The target is a DUF6802 domain-containing protein from Rhodococcus.

Target sequence: MATMDSPLLPELDPESFGHGSGPVALTDLTHDIDGDGVLDTQTFVVGDSTVVASDMDGDGDADHLTMFDSSGGFESWEFQRHDDGTETWTRTDEGNLSGL

Starting nanobody, numbered sequentially like the target: QVQLVESGGGSVQAGGSLRLSCAASGSISSILYMAWFRQAPGKGREGVAVIFPTGLSYDAVKGRFTISQDNAKNTLYLQMNSLKPEDTAMYYCAAERPFLNVRSLLRPEGYAYWGQGTQVTVSS

Co-folded model of the target and the binder:
Amino acid sequence: MATMDSPLLPELDPESFGHGSGPVALTDLTHDIDGDGVLDTQTFVVGDSTVVASDMDGDGDADHLTMFDSSGGFESWEFQRHDDGTETWTRTDEGNLSGL
Amino acid sequence: QVQLVESGGGSVQAGGSLRLSCAASGSISSILYMAWFRQAPGKGREGVAVIFPTGLSYDAVKGRFTISQDNAKNTLYLQMNSLKPEDTAMYYCAAERPFLNVRSLLRPEGYAYWGQGTQVTVSS
């Protein structure tokens, strides 16, 4: 089915993404990064950003994602569900590939 | 499992060009990153360039080397221009499936699959 009839990409806005953003539901898992025969990872483009997002616990929502911009900048984030029922993203890394 | 086979190495005079190829086969649906590394005599293995399935790429030797892939996405290339004697090294294709620390993208510990390498020798 054509992409214009329904969304094929996860709902994510790199410019507004942060700690209080909600779960990111993955829509088309294309990679099996742990090699167990089960697809777990989706790569996609939003604007000028490439996103690599993984659902490792199988609940349909990304547990981890990394965003890369066209200049080599990157941010990595982990999703957490807390005991009080709140859900948050924590930035676990950031930098630029040019400085590595 | 994933198999990587490099080709295109050889000897060239300084200022010359070479194009390396890396053919990937096997369980390639698990590959997330592909990269070129090199190892000069007496040195550690260092990252040269990395490419993502989306086509986003980064190279560590700006202005001289270009990483690319063809439409089939099973072959990775490294175009090397304006070669210098210090570019002399064994060049390796590498691939990784696990989602790991991004800072490892240009470090050998970030990659699980390796080709056997292709030698590039640049004479002055």

All structures and outcomes here are computed, not measured experimentally.

## Trial 1: F52L

Problem: Does F52L, in CDR2, undermine what the starting binder does well?

Solution: No, it is predicted to build on it, and joins the baseline. Binder Phe52 packs against target Phe68; leucine keeps that contact and adds Thr50, perhaps because its branched shape fits better.

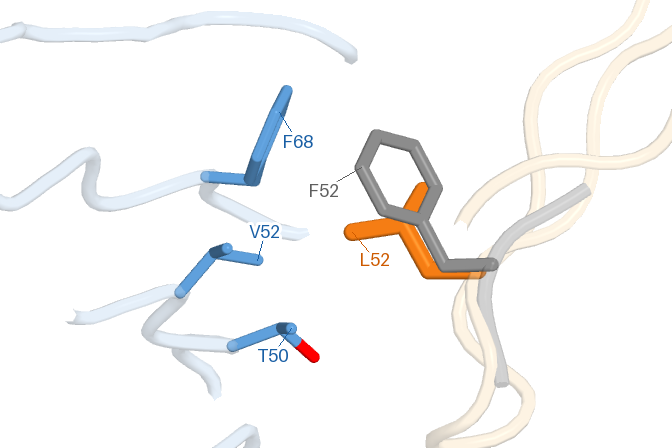
F52L beside target Thr50, Val52 and Phe68, with the old side chain gray, the new orange and the target blue. The close-ups each come from a single predicted structure, whose polar contacts are dashed; a bond that most other predictions lack is treated as absent in the text.

## Trial 2: R103Y

Problem: How does R103Y, in CDR3, affect the favourability of binding?

Solution: Predicted favourability falls. Binder Arg103 lies against target Phe74 and Leu100, forms a salt bridge with Asp93 and hydrogen-bonds to Glu94's backbone. Tyrosine finds no lasting contact to replace these.

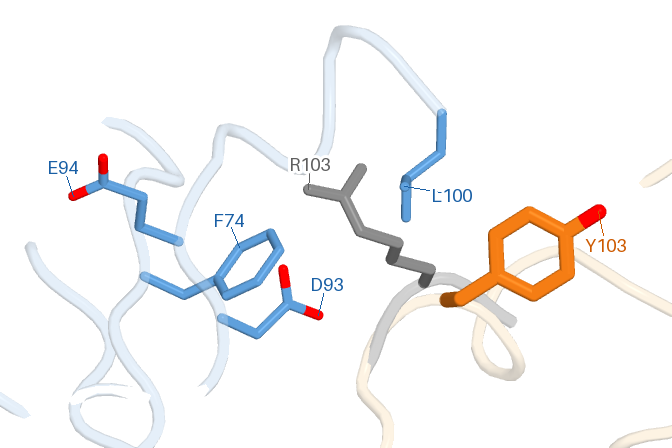
R103Y near target Phe74, Asp93, Glu94 and Leu100.

## Trial 3: R103F

Problem: What does R103F do to binding?

Solution: It weakens modelled binding. Phenylalanine keeps arginine's packing against target Phe74 and Leu100, but its nonpolar ring cannot supply the salt bridge or hydrogen bond.

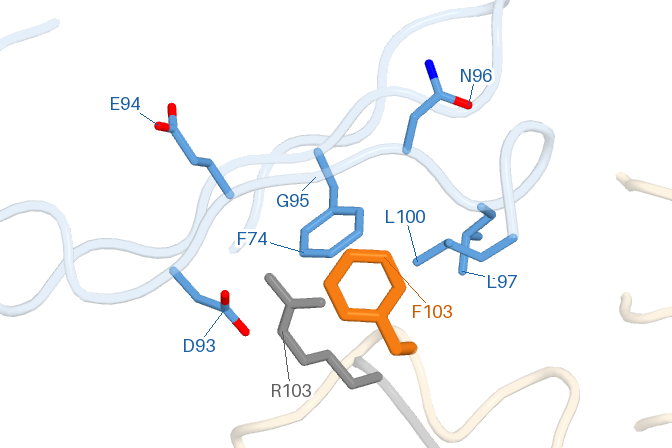
R103F near target Phe74, Asp93 and Leu100.

## Trial 4: L56F and V102K

Problem: Will the variant with L56F in CDR2 and V102K in CDR3 bind worse?

Solution: Yes, the prediction is worse. Binder Phe56 adds target Leu97 to leucine's contacts with Thr50 and Phe68. Binder Lys102, however, abandons valine's place against target Thr66, Phe68 and Phe74 and only grazes Asp93. Charge probably suits that hydrophobic patch poorly, though neither change is isolated.

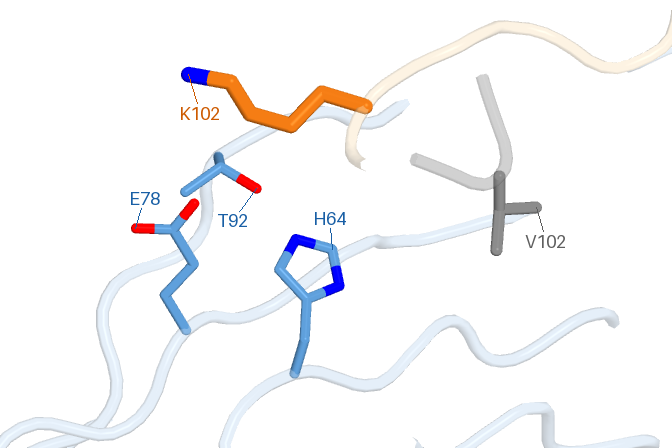
V102K near target His64, Glu78 and Thr92, with the old binder overlaid on the new pose.

## Trial 5: L105Y

Problem: A basic question: what does L105Y, in CDR3, do to affinity?

Solution: It reduces predicted affinity. Binder Leu105 touches target Phe68 and Leu97, whereas tyrosine keeps only Phe68, and binder Leu52 loses target Thr50. The larger ring may fit awkwardly.

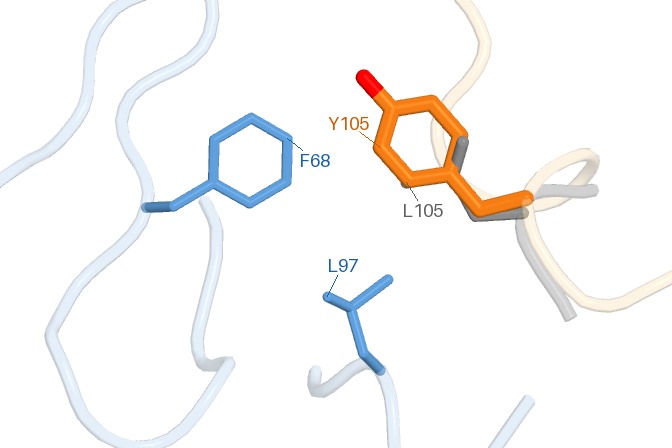
L105Y beside target Phe68 and Leu97.

## Trial 6: R103L

Problem: Could R103L boost binding?

Solution: No, predicted binding stays about level, and the baseline stands. Of arginine's partners, leucine retains only target Phe74. Binder Leu106 gains target Leu97 and Leu100, while binder Leu56 and Leu105 lose packing. The contacts do not explain the tie, but the salt bridge appears dispensable.

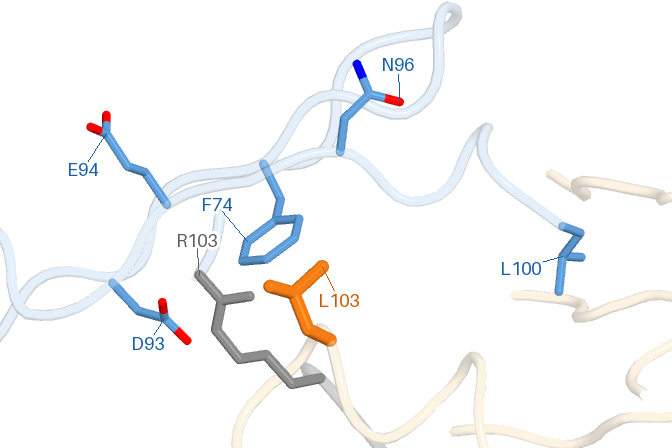
R103L near target Phe74, Asp93 and Leu100.

## Trial 7: V50T and L56F

Problem: Do V50T and L56F, both in CDR2, undermine the baseline?

Solution: Yes, they are predicted to. Binder Val50 brushes target Leu97, while the more polar threonine has no steady partner. Binder Phe56 gains target Gly72 and Leu97, but binder Thr54 loses its hydrogen bond to target Thr50. That loss may outweigh the extra packing; neither change can be blamed alone.

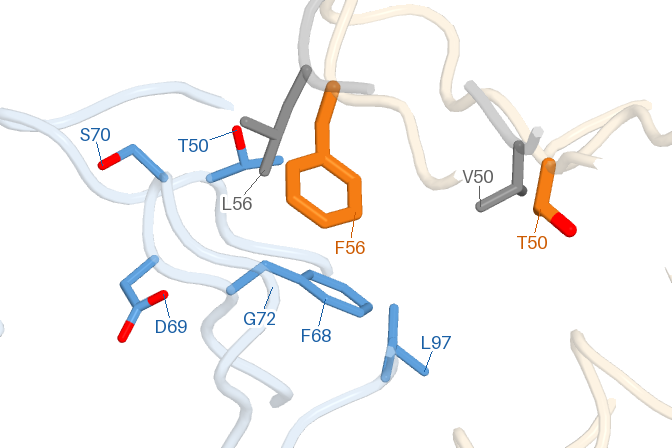
V50T and L56F with target Thr50, Phe68, Gly72 and Leu97.

## Trial 8: L32D

Problem: How is the favourability of binding affected by L32D, in CDR1?

Solution: It goes down in the model. Binder Leu32 rests against target His31, Ile33 and Val52. Aspartate keeps only His31, adding a hydrogen bond there that seemingly cannot repay the lost hydrophobic contact.

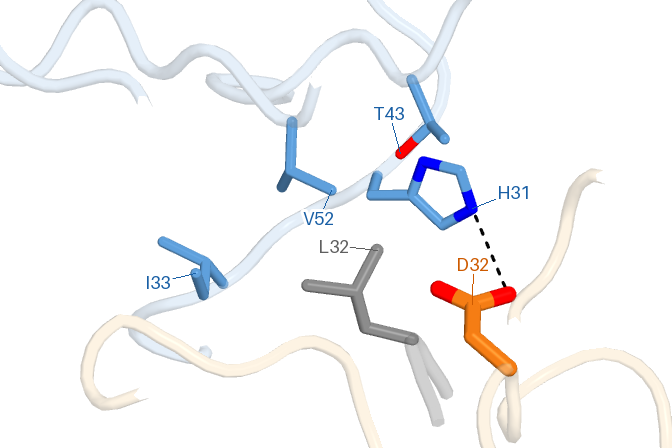
L32D near target His31, Ile33 and Val52.

## Trial 9: T54Y and Y58A

Problem: What do T54Y and Y58A, both in CDR2, do to binding?

Solution: They weaken predicted binding. Binder Thr54 nestles against target Thr43, Phe44 and Val45 and hydrogen-bonds to Thr50; bulky tyrosine only skims Val45 and Thr50. Binder Ala58 reaches none of tyrosine's partners, target Ser71, Gly72, Leu97 and Ser98. Either loss could be responsible.

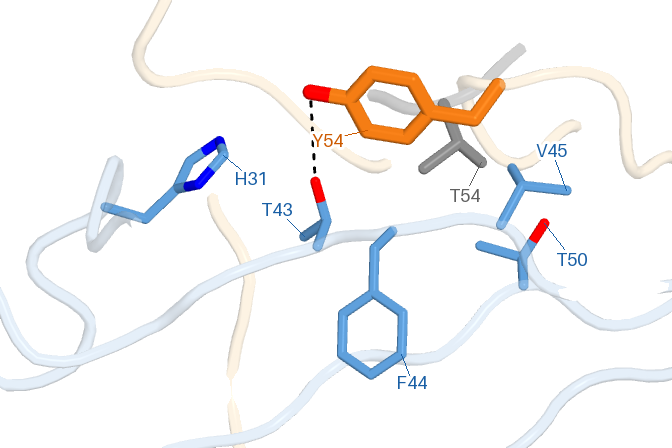
T54Y near target Thr43, Phe44, Val45 and Thr50.

## Trial 10: I31M and L52P

Problem: Will the variant with I31M in CDR1 and L52P bind worse?

Solution: Yes, worse binding is expected. Binder residue 31 grazes target His31 before and after. Binder Pro52 keeps target Phe68 but loses Thr50, and binder Thr54 leaves target Thr43, Phe44 and Val45. Proline may distort the loop, though methionine's part is unresolved.

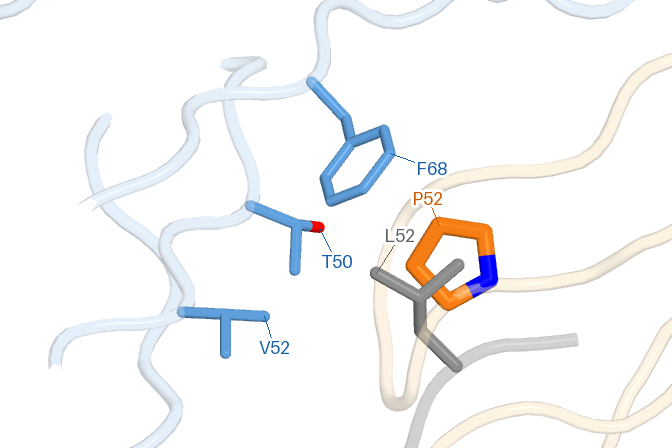
L52P beside target Thr50, Val52 and Phe68.

## Trial 11: R103P

Problem: Put simply, what does R103P do to affinity?

Solution: It lowers computed affinity. Proline holds none of arginine's contacts with target Phe74, Asp93, Glu94 or Leu100, probably because it is short and restricts the backbone.

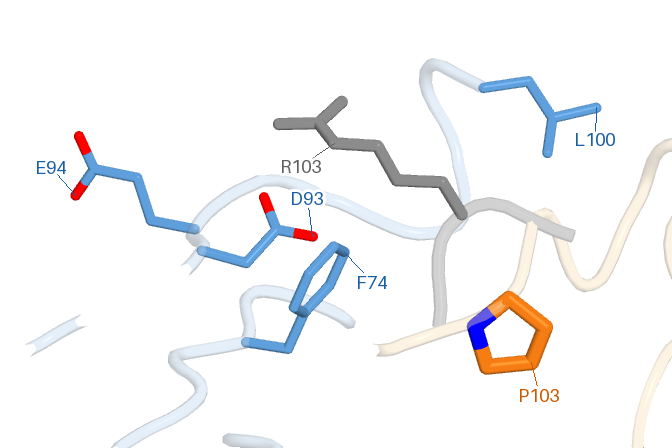
R103P near target Phe74, Asp93, Glu94 and Leu100.

## Trial 12: L56W

Problem: Could L56W boost binding?

Solution: Yes, a large boost is predicted, and the change enters the baseline. Tryptophan keeps leucine's contacts with target Thr50 and Phe68, reaches Leu97 and hydrogen-bonds to Asp69's backbone. Phenylalanine also reaches Leu97 but lacks a ring NH, so that bond may be tryptophan's advantage. Binder Ile31 also gains a backbone hydrogen bond to target His31, while binder Leu52 loses target Thr50.

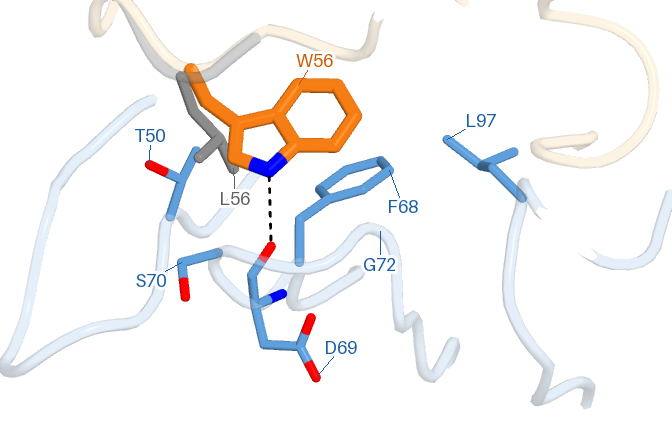
L56W among target Thr50, Phe68, Asp69 and Leu97.

## Trial 13: Y58I

Problem: Does Y58I undermine the baseline's strengths?

Solution: Yes, according to the prediction. Isoleucine retains tyrosine's packing with target Leu97 and Ser98, but loses Gly72 and the hydrogen bond to Ser98's backbone. Binder Trp56 also loses target Leu97. Tyrosine's reach and hydroxyl both seem useful.

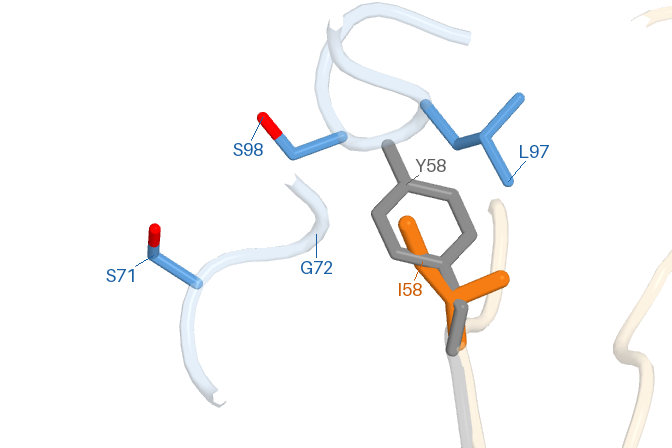
Y58I near target Gly72, Leu97 and Ser98.

## Trial 14: L52E and Y58I

Problem: How do L52E and Y58I affect the favourability of binding?

Solution: Predicted favourability drops sharply. Binder Ile58 repeats its losses, while binder Glu52 trades leucine's contacts with target Val52 and Phe68 for Thr50. Since Y58I alone costs less, glutamate likely adds harm by bringing charge to a hydrophobic patch on an acidic target.

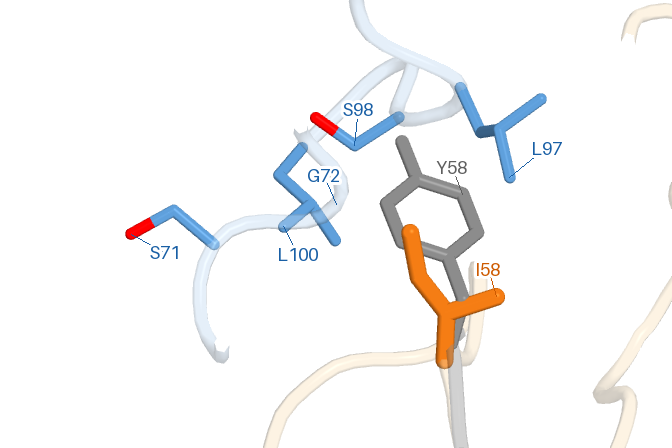
Y58I with target Gly72, Leu97, Ser98 and Leu100.

## Trial 15: P53H

Problem: What does P53H, in CDR2, do to binding?

Solution: Modelled binding weakens. Histidine exchanges proline's contact with target His31 for packing and a hydrogen bond at Thr43. Binder Ile31 loses its bond to target His31, and binder Thr54 loses target Phe44 and Val45, suggesting that proline holds the loop in place.

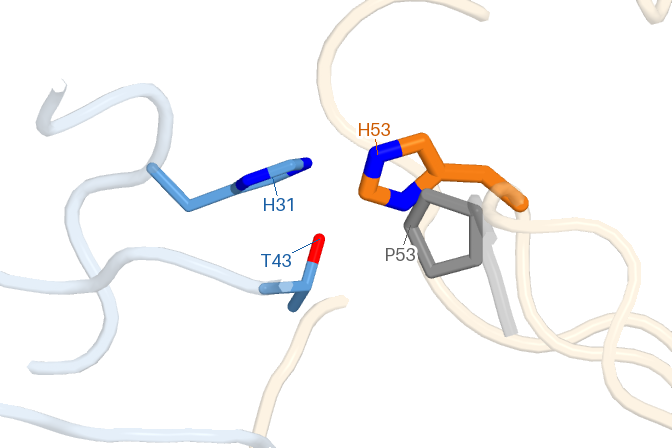
P53H beside target His31 and Thr43.

## Trial 16: P98S and L100Y

Problem: Will the variant with P98S and L100Y, both in CDR3, bind worse?

Solution: No, it is predicted to bind better, and both changes join the baseline. Binder Ser98 replaces proline's packing against target Ile33 with a hydrogen bond to its backbone. Binder Tyr100 gives up leucine's contact with target His64 and finds no stable substitute. Between them, binder Phe99 gains target Val52 and Thr66. The loop may settle better, but neither change earns sole credit.

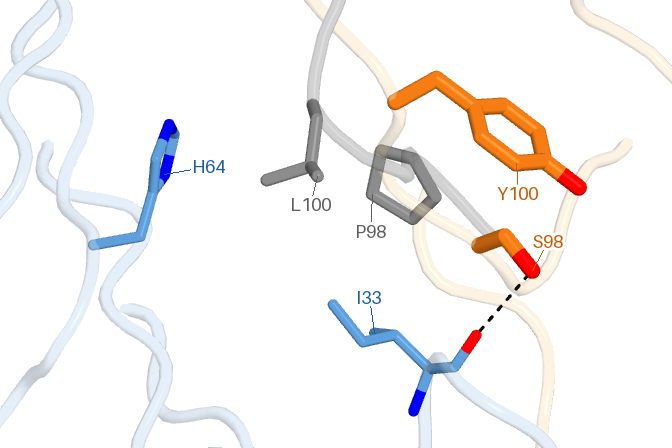
P98S and L100Y near target Ile33 and His64.

## Trial 17: L32P

Problem: In basic terms, what does L32P do to affinity?

Solution: It greatly reduces predicted affinity. Proline touches target His31 as leucine does, but binder Ile31 and Ser98 lose their hydrogen bonds to target His31 and Ile33, and binder Phe99 loses target Val52. Proline's constrained backbone probably displaces these neighbours.

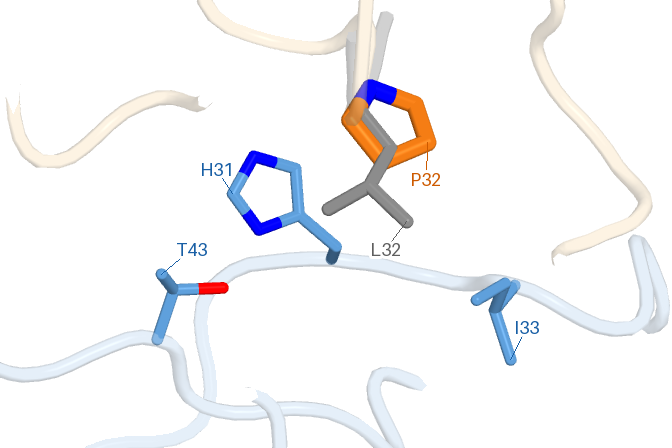
L32P near target His31, Ile33 and Thr43.

## What the predictions favor

The best design carries F52L, L56W, P98S and L100Y. It has a confidently modelled interface and is predicted to bind far better than the start.

Final sequence: QVQLVESGGGSVQAGGSLRLSCAASGSISSILYMAWFRQAPGKGREGVAVILPTGWSYDAVKGRFTISQDNAKNTLYLQMNSLKPEDTAMYYCAAERSFYNVRSLLRPEGYAYWGQGTQVTVSS

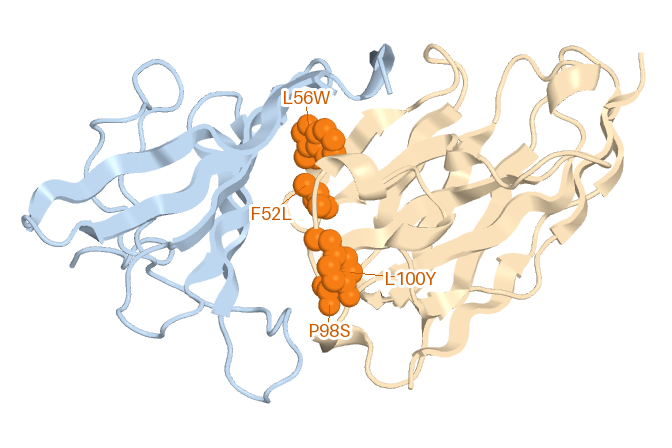
The final complex, with the target pale blue, the binder pale orange and changed side chains as orange spheres.

The predictions favor hydrophobic cover around target Phe68, supplied by binder Leu52, Trp56, Phe99, Val102 and Leu105. Hydrogen bonds surround it. Binder Trp56 and Tyr58 pair broad rings with bonds to the backbones of target Asp69 and Ser98, and compact binder Thr54 bonds to target Thr50. Binder Ile31, Arg97 and Ser98 bond to the target loop from His31 to Ile33, with binder Leu32 and Pro53 packed alongside. At binder position 103, arginine reaches target Phe74 and Asp93, though leucine does about as well.

The predictions disfavor aspartate or proline at binder position 32, histidine at 53, isoleucine at 58, tyrosine at 105, and tyrosine, phenylalanine or proline at 103. Paired changes also caution against glutamate or proline at 52, bulk at 54, alanine at 58 and lysine at 102.